The target was a bacterial ABM domain-containing protein: MPHILEMPCFKIKDGVSEADFLRAHEKFNREFMSKQKGYVSHSLIRNGAKWFDVAVWDSVASKQKAYIDIYKYDGIEEYMSFIDQEGTDDDIPLYTVVTTY

The starting binder was a nanobody (VHH): QVQLVESGGGLVQAGDSLRVSCAGSGFISDLPVKGWFRQAPGKEREFVASIIFGVMTNYADSVRGRFTISRDNAESMMYLQMNSLKPEDTAVYYCAAALNYYGRRLKPDKYDYWGQGTQVTVSS

The predicted pose of the binder on its target:
Amino acid sequence: MPHILEMPCFKIKDGVSEADFLRAHEKFNREFMSKQKGYVSHSLIRNGAKWFDVAVWDSVASKQKAYIDIYKYDGIEEYMSFIDQEGTDDDIPLYTVVTTY
Amino acid sequence: QVQLVESGGGLVQAGDSLRVSCAGSGFISDLPVKGWFRQAPGKEREFVASIIFGVMTNYADSVRGRFTISRDNAESMMYLQMNSLKPEDTAVYYCAAALNYYGRRLKPDKYDYWGQGTQVTVSS
């Protein structure tokens, strides 16, 4: 089965420290994302004030399970407290990874 | 087809309060995104409130300050507390759930699962 990729685009809230956000993002990855079954990779990228959280999963099913389980992660409220929900895209396309070299 | 089941609708007078409830079953009850929508006769279904991860809430401007969405994870229940009800709040109220948790989830097409609806009628 081909891997799948998603890359939600968001902004962080006005007035929050980028250093604090990066620390929270590392914690979120270490404590939750990297432990999920079917996790392949997780990259944080940016273009100016826009951030993209690039996640690759081994299947749609693995991603779906992670989405279900993330709400049980004790740190999710802390992580989401940095995110500007109004600056977050509502539509997150799901991409099929055709080839990686 | 077991999805979401609303309850608690009824006939009330303007100024009254009412709480509607939504029960989910199976994996649907665990989904990170829950929402309330409403549909008045002859109108399109409109956003009322959403709750993401049980903690992040959003409200339509017309209900902000009067309505409160909440989630009881232990009971797999979602609630909409409606205070200071007005005749224009009369509608069928639907609960909905979704997997994709990005954004504020304000549009019906962002939701994957729906209940049957519960009627709320507010008389003047």

The site combined a largely hydrophobic helical surface, including target Tyr67, Ile68, Ile70, Tyr71, Ile76 and Met80, with an acidic loop running from Gln85 to Ile92. The nanobody met the helical surface with all three CDRs and part of its framework, while CDR3 also reached along the loop. Residues are numbered sequentially along each chain, not by an antibody scheme. All structures were computed, and each change in binding came from a model's assessment of the predicted interface rather than from measurement.

The first design put arginine in place of Leu31, a CDR1 residue that rested against target Ile68. The calculation disfavored it, and the starting nanobody remained the running best. No reliable pose emerged, so the new contacts were unknown, though a long, charged side chain may have been a poor partner for isoleucine.

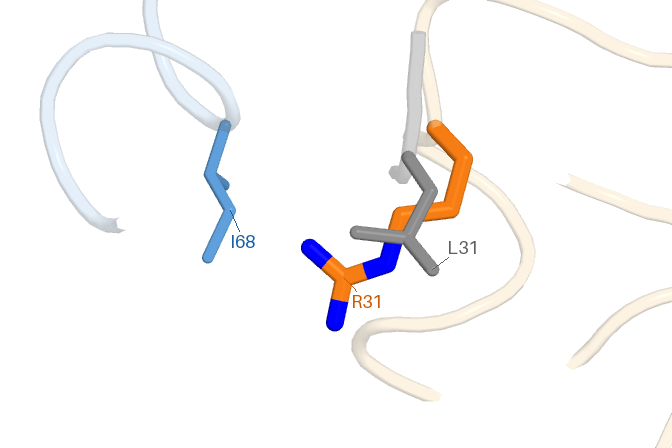
Arginine in place of binder Leu31 near target Ile68, with the old side chain gray, the new one orange and the target's residues blue. In every panel, a dashed line is a polar contact in that particular model; the text goes by what most predictions agree on, which may be fewer bonds.

In CDR3, phenylalanine went in place of Tyr101, which lay against target Tyr67 and Ile70. Predicted affinity increased, and this design became the running best. Phe101 kept those contacts and added target Met80, while binder Asp30 formed a salt bridge with target Lys72. Shedding the hydroxyl probably let the ring settle more comfortably among nonpolar side chains.

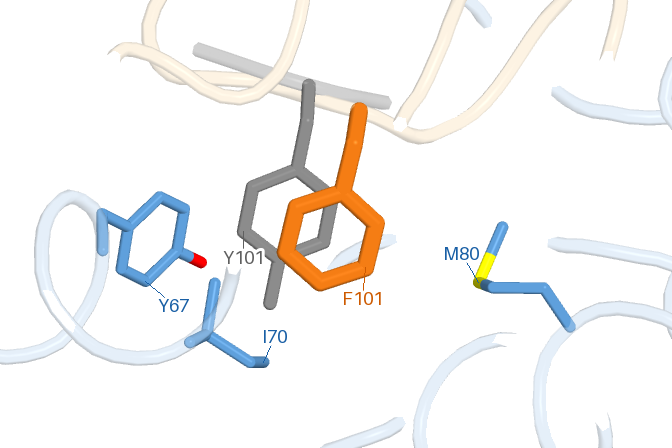
Phenylalanine in place of binder Tyr101, with target Tyr67, Ile70 and Met80.

With Phe101 carried forward, the next design had serine in place of Leu99, a CDR3 residue touching target Gln64 and Tyr67. It was predicted to bind more weakly and was dropped. The model could not place the binder with confidence, but small, polar serine plausibly failed to cover the tyrosine ring as leucine had.

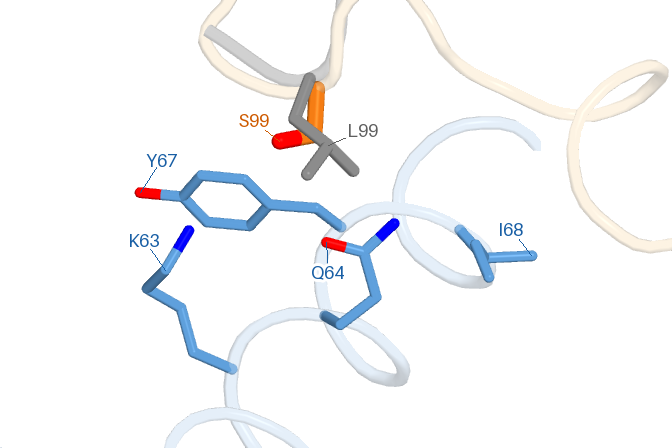
Serine in place of binder Leu99, with target Lys63, Gln64, Tyr67 and Ile68.

Aspartate was then tried in place of Tyr102, whose ring in CDR3 contacted target Pro8, Phe10, Met80, Thr88 and Ile92 and which hydrogen-bonded to Tyr79. The modelled interface deteriorated, so tyrosine stayed. Of those partners Asp102 kept only Ile92, with which it made a backbone hydrogen bond, and it sat close to target Asp91. Lost packing and repulsion between like charges were the likely costs.

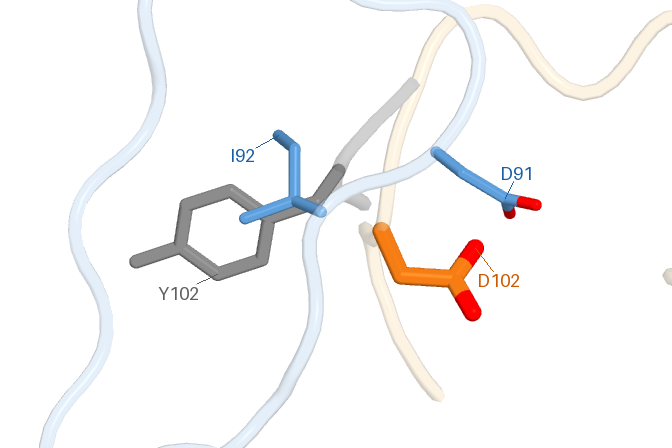
Aspartate in place of binder Tyr102 near target Asp91 and Ile92, with the old binder laid onto the new pose.

One design combined glutamine in place of Phe53 in CDR2 with isoleucine in place of Leu99. Phe53 had nestled among target Ile70, Tyr71, Ile76 and Met80, and Leu99 against target Gln64 and Tyr67. Predicted affinity decreased, and neither swap was kept. The pose was too uncertain to read. A polar amide may have suited the hydrophobic patch poorly, but isoleucine's different branching could also have contributed.

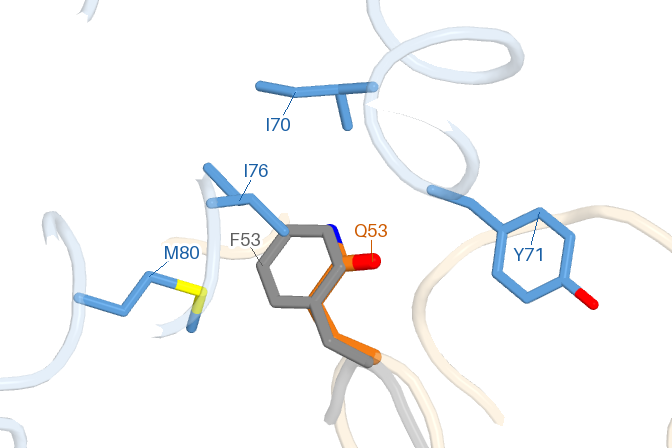
Glutamine in place of binder Phe53, with target Ile70, Tyr71, Ile76 and Met80.

Methionine came next in place of Phe101, the ring that touched target Tyr67, Ile70 and Met80. This swap was disfavored by the calculation and set aside. Met101 reached Ile70 and Met80 but not Tyr67, while binder Asp30 lost its salt bridge and framework Arg71 lost contact with target Tyr71. A flexible chain apparently fitted this patch less well than a flat ring.

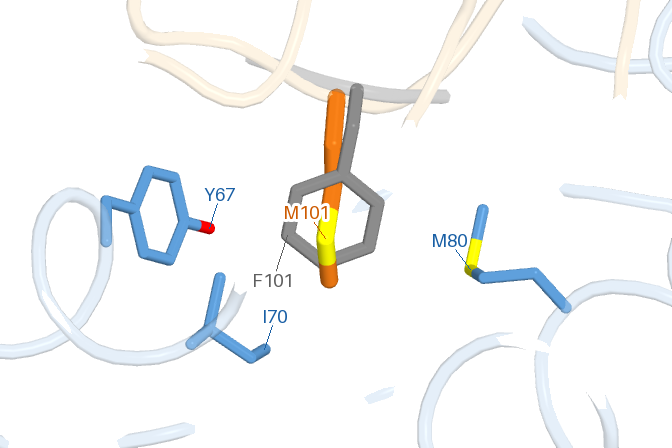
Methionine in place of binder Phe101, with target Tyr67, Ile70 and Met80.

Another design had aspartate in place of Gly103, a CDR3 residue whose backbone hydrogen-bonded to target Gln85. Weaker binding was predicted, and glycine remained. Asp103 only grazed target Gln85, Thr88, Asp89 and Asp90, and the hydrogen bond was gone. The acidic loop probably accommodated neither the extra bulk nor another negative charge.

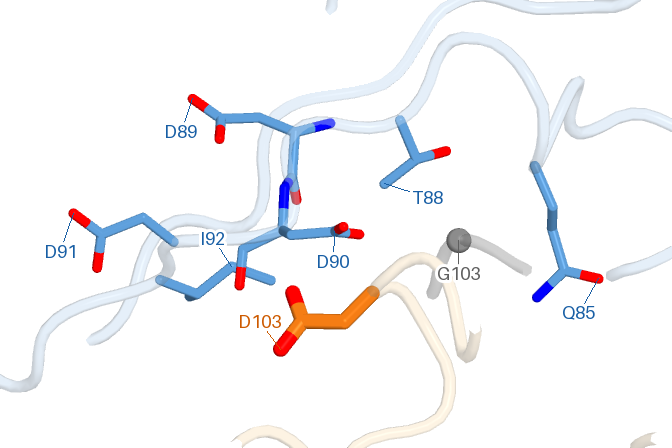
Aspartate in place of binder Gly103, with target Gln85, Thr88, Asp89 and Asp90.

In CDR1, tyrosine went in place of Phe27, which leaned on target Ile68. Predicted affinity was essentially unchanged, and the running best kept phenylalanine. Tyr27 made the same contact, suggesting that the ring did the work and the hydroxyl added little.

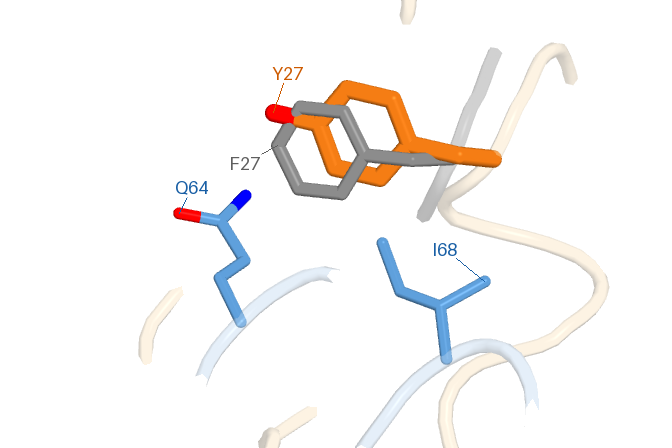
Tyrosine in place of binder Phe27, with target Gln64 and Ile68.

The following design put aspartate in place of Leu31, which in the running best only brushed target Ile68. The calculation disfavored the swap, and it was discarded. Asp31 was equally marginal, so its own contacts did not explain the result. The effect may have been indirect, since binder Asp30 lost its salt bridge to target Lys72 and binder Arg71 its hydrogen bond to target Tyr71.

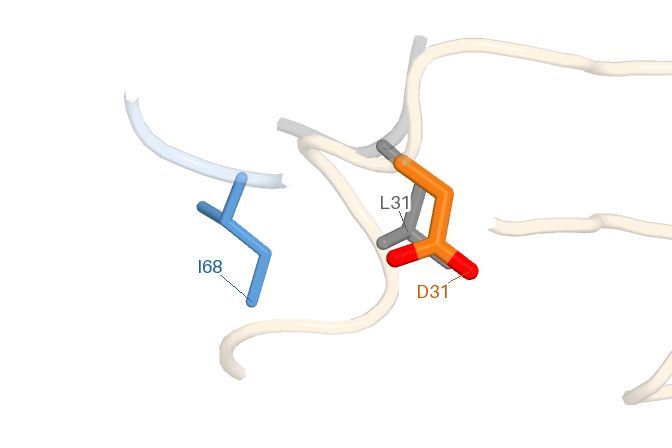
Aspartate in place of binder Leu31, beside target Ile68.

Histidine was introduced in place of both Phe53, which contacted target Ile70, Tyr71, Ile76 and Met80, and Gly103, whose backbone bonded to target Gln85. The pair was predicted to bind more weakly and was not retained. No trustworthy pose was obtained. A more polar ring on the helical surface, crowding at the loop, or both could have been responsible.

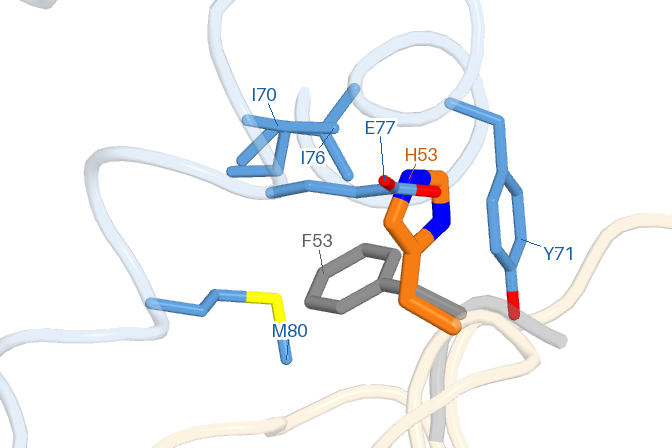
Histidine in place of binder Phe53, with target Ile70, Tyr71, Ile76, Glu77 and Met80.

Tryptophan in place of Phe101 was paired with serine in place of Gly103. The phenylalanine had touched target Tyr67, Ile70 and Met80, and the glycine had bonded to target Gln85. The modelled interface deteriorated, leaving the running best as it was. Trp101 additionally reached target Phe28, Ile76 and Tyr79, and Ser103 hydrogen-bonded to target Asp90, but binder Asp30 and Arg71 lost their links to target Lys72 and Tyr71. Those losses may have outweighed the local gains, though neither swap could be blamed alone.

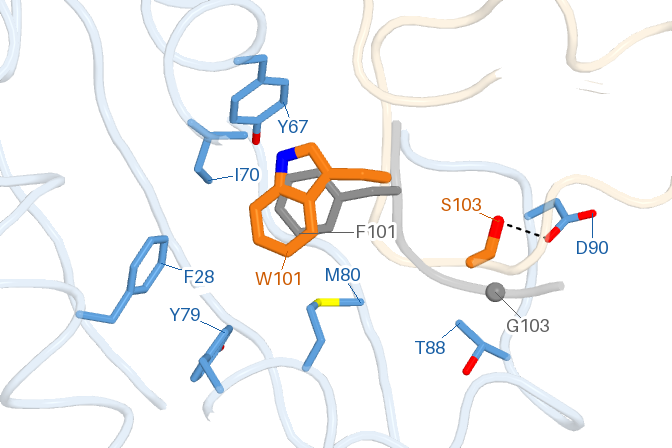
Tryptophan in place of binder Phe101 and serine in place of Gly103, with target Phe28, Tyr67, Ile70, Tyr79, Met80 and Asp90.

Arginine was then put in place of Phe101, again removing the ring from target Tyr67, Ile70 and Met80. This design was predicted to bind more tightly and became the running best. The pose shifted, and Arg101 formed a salt bridge with target Asp91 and a hydrogen bond to the backbone of Ile92. Binder Pro32 and Phe53 now touched target Tyr67, although Phe27 left target Ile68 and the Asp30 salt bridge broke. Matching the acidic loop's charge seemed to more than repay the lost packing.

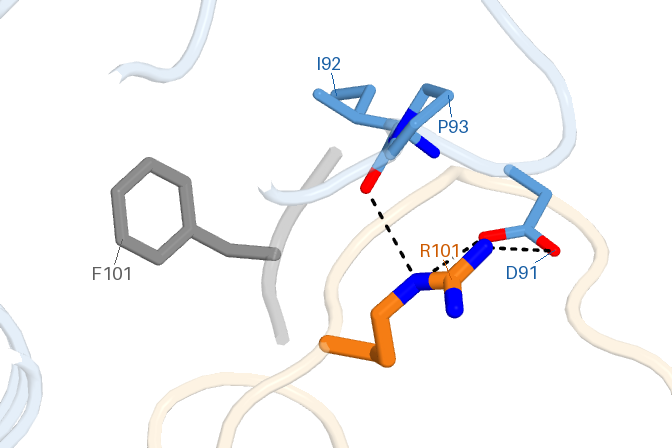
Arginine in place of binder Phe101 near target Asp91, Ile92 and Pro93, with the old binder laid onto the new pose.

The next design had phenylalanine in place of both Arg101 and Tyr102. The arginine had engaged target Asp91 and Ile92, and the tyrosine target Glu6, Pro8, Tyr67 and Ile92. Predicted affinity fell, and both swaps were dropped. In a shifted pose, Phe101 returned to target Tyr67, Ile70 and Met80, while Phe102 touched Pro8, Tyr67 and Ile92 but lacked the tyrosine's backbone bond to Ile92. Phe101 had already fared worse than arginine, so the effect of removing the hydroxyl at 102 remained unclear.

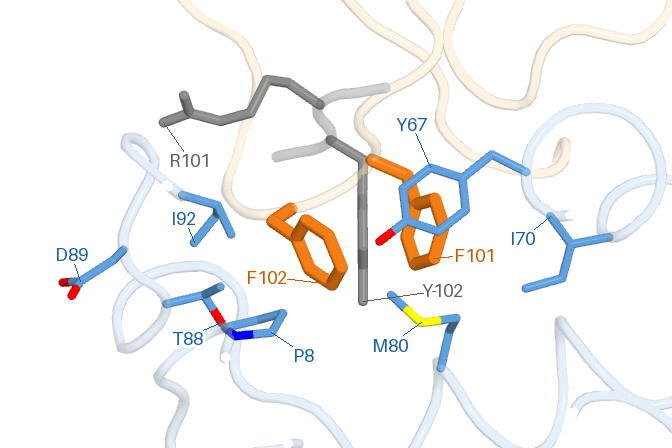
Phenylalanine in place of binder Arg101 and Tyr102 near target Pro8, Tyr67, Ile70, Met80 and Ile92, with the old binder laid onto the new pose.

Arginine in place of Gly54 was combined with phenylalanine in place of Arg101. Gly54, in CDR2, had scarcely reached target Tyr71, whereas Arg101 had bonded to target Asp91 and Ile92. The modelled interface improved, and both swaps entered the running best. The pose moved again, with Arg54 lying against target Tyr71 and Glu77, hydrogen-bonding to the backbone of the former and through its own backbone to the latter. Phe101 regained its hydrophobic partners and made a backbone bond to target Gln85. Only Arg54 distinguished this design from the earlier Phe101 running best, so it earned the credit, probably by anchoring CDR2 where glycine had offered little.

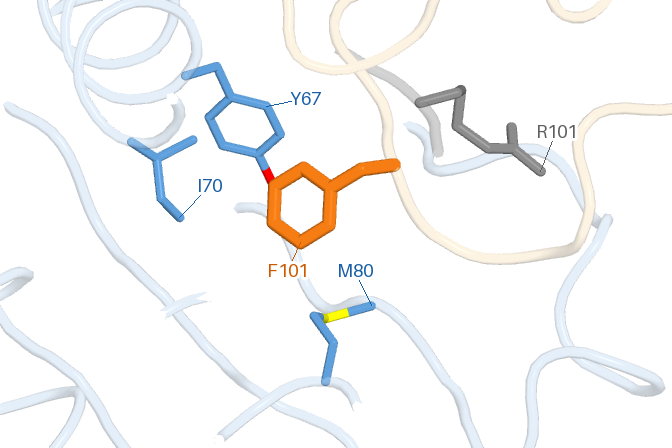
Phenylalanine in place of binder Arg101 near target Tyr67, Ile70 and Met80, with the old binder laid onto the new pose.

Glutamine went in place of Lys110, a CDR3 residue that formed a salt bridge with target Asp91. Predicted affinity decreased sharply, so lysine stayed. Gln110 found no lasting partner, and as the pose shifted, binder Phe27 lost target Ile68 and Phe53 lost target Tyr71 and Ile76. The charge pair had probably helped to orient the whole nanobody.

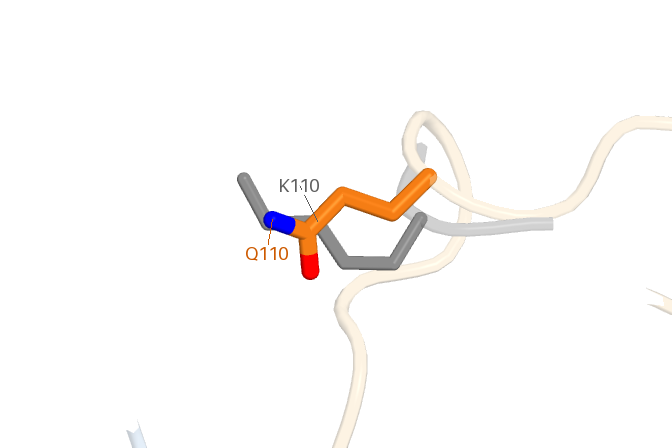
Glutamine in place of binder Lys110, with the old binder laid onto the new pose and no target residue near enough to draw.

Also in CDR3, proline in place of Gly103 was paired with phenylalanine in place of Tyr113. Gly103 had bonded to target Gln85, while Tyr113 had no consistent target contact. The calculation strongly disfavored this design, and neither swap was kept. Pro103 touched target Ile92 instead, Phe113 stayed out of steady contact, and binder Arg54 lost its hydrogen bonds. Proline, which is rigid and lacks a backbone NH, may have distorted CDR3, although its effect was not isolated.

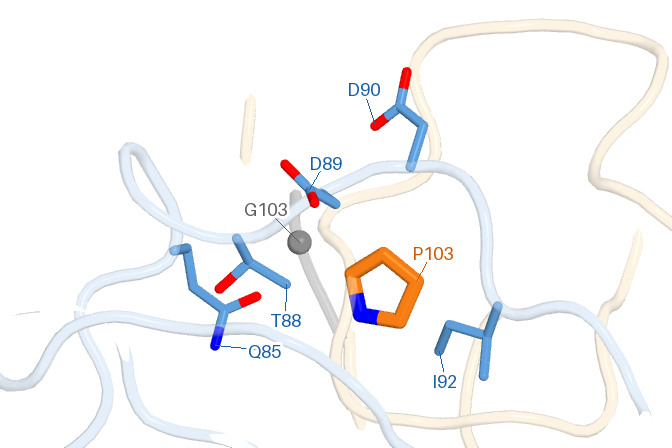
Proline in place of binder Gly103, with target Gln85, Thr88, Asp89, Asp90 and Ile92.

The best design overall carried arginine in place of Gly54 and phenylalanine in place of Tyr101. It was predicted to bind far more tightly than the starting nanobody, with moderate confidence in the modelled interface.

Its sequence was: QVQLVESGGGLVQAGDSLRVSCAGSGFISDLPVKGWFRQAPGKEREFVASIIFRVMTNYADSVRGRFTISRDNAESMMYLQMNSLKPEDTAVYYCAAALNFYGRRLKPDKYDYWGQGTQVTVSS

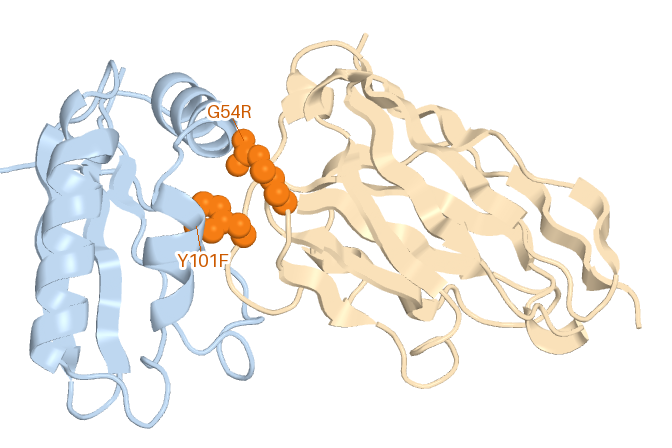
The whole final complex, with the target pale blue, the binder pale orange and the changed side chains, Arg54 and Phe101, as orange spheres.

Against this target, the predictions favored hydrophobic side chains on the helical surface and positive charge beside the acidic loop. Binder Phe53, Leu99 and Phe101 covered the helices, helped by either phenylalanine or tyrosine at 27, while Tyr102 reached target Pro8 and Ile92. Around that core, binder Arg54, Arg71 and Asn73 hydrogen-bonded to target Tyr71, and Asp30 paired with target Lys72. At the loop, binder Lys110 paired with target Asp91 and Arg104 with target Glu86, though only the lysine was tested by a swap. Position 101 could serve either surface, with phenylalanine for the helices or arginine for the loop, but Arg101 was never combined with Arg54.

The predictions also favored keeping glycine at binder position 103, as every design that replaced it fared worse, although only aspartate was tried alone. They weighed against either charge at 31, small polar or acidic replacements for Leu99 and Tyr102, methionine at 101 and, on the weaker evidence of paired swaps, polar residues at 53. Among single swaps, they weighed most heavily against removing the positive charge at 110.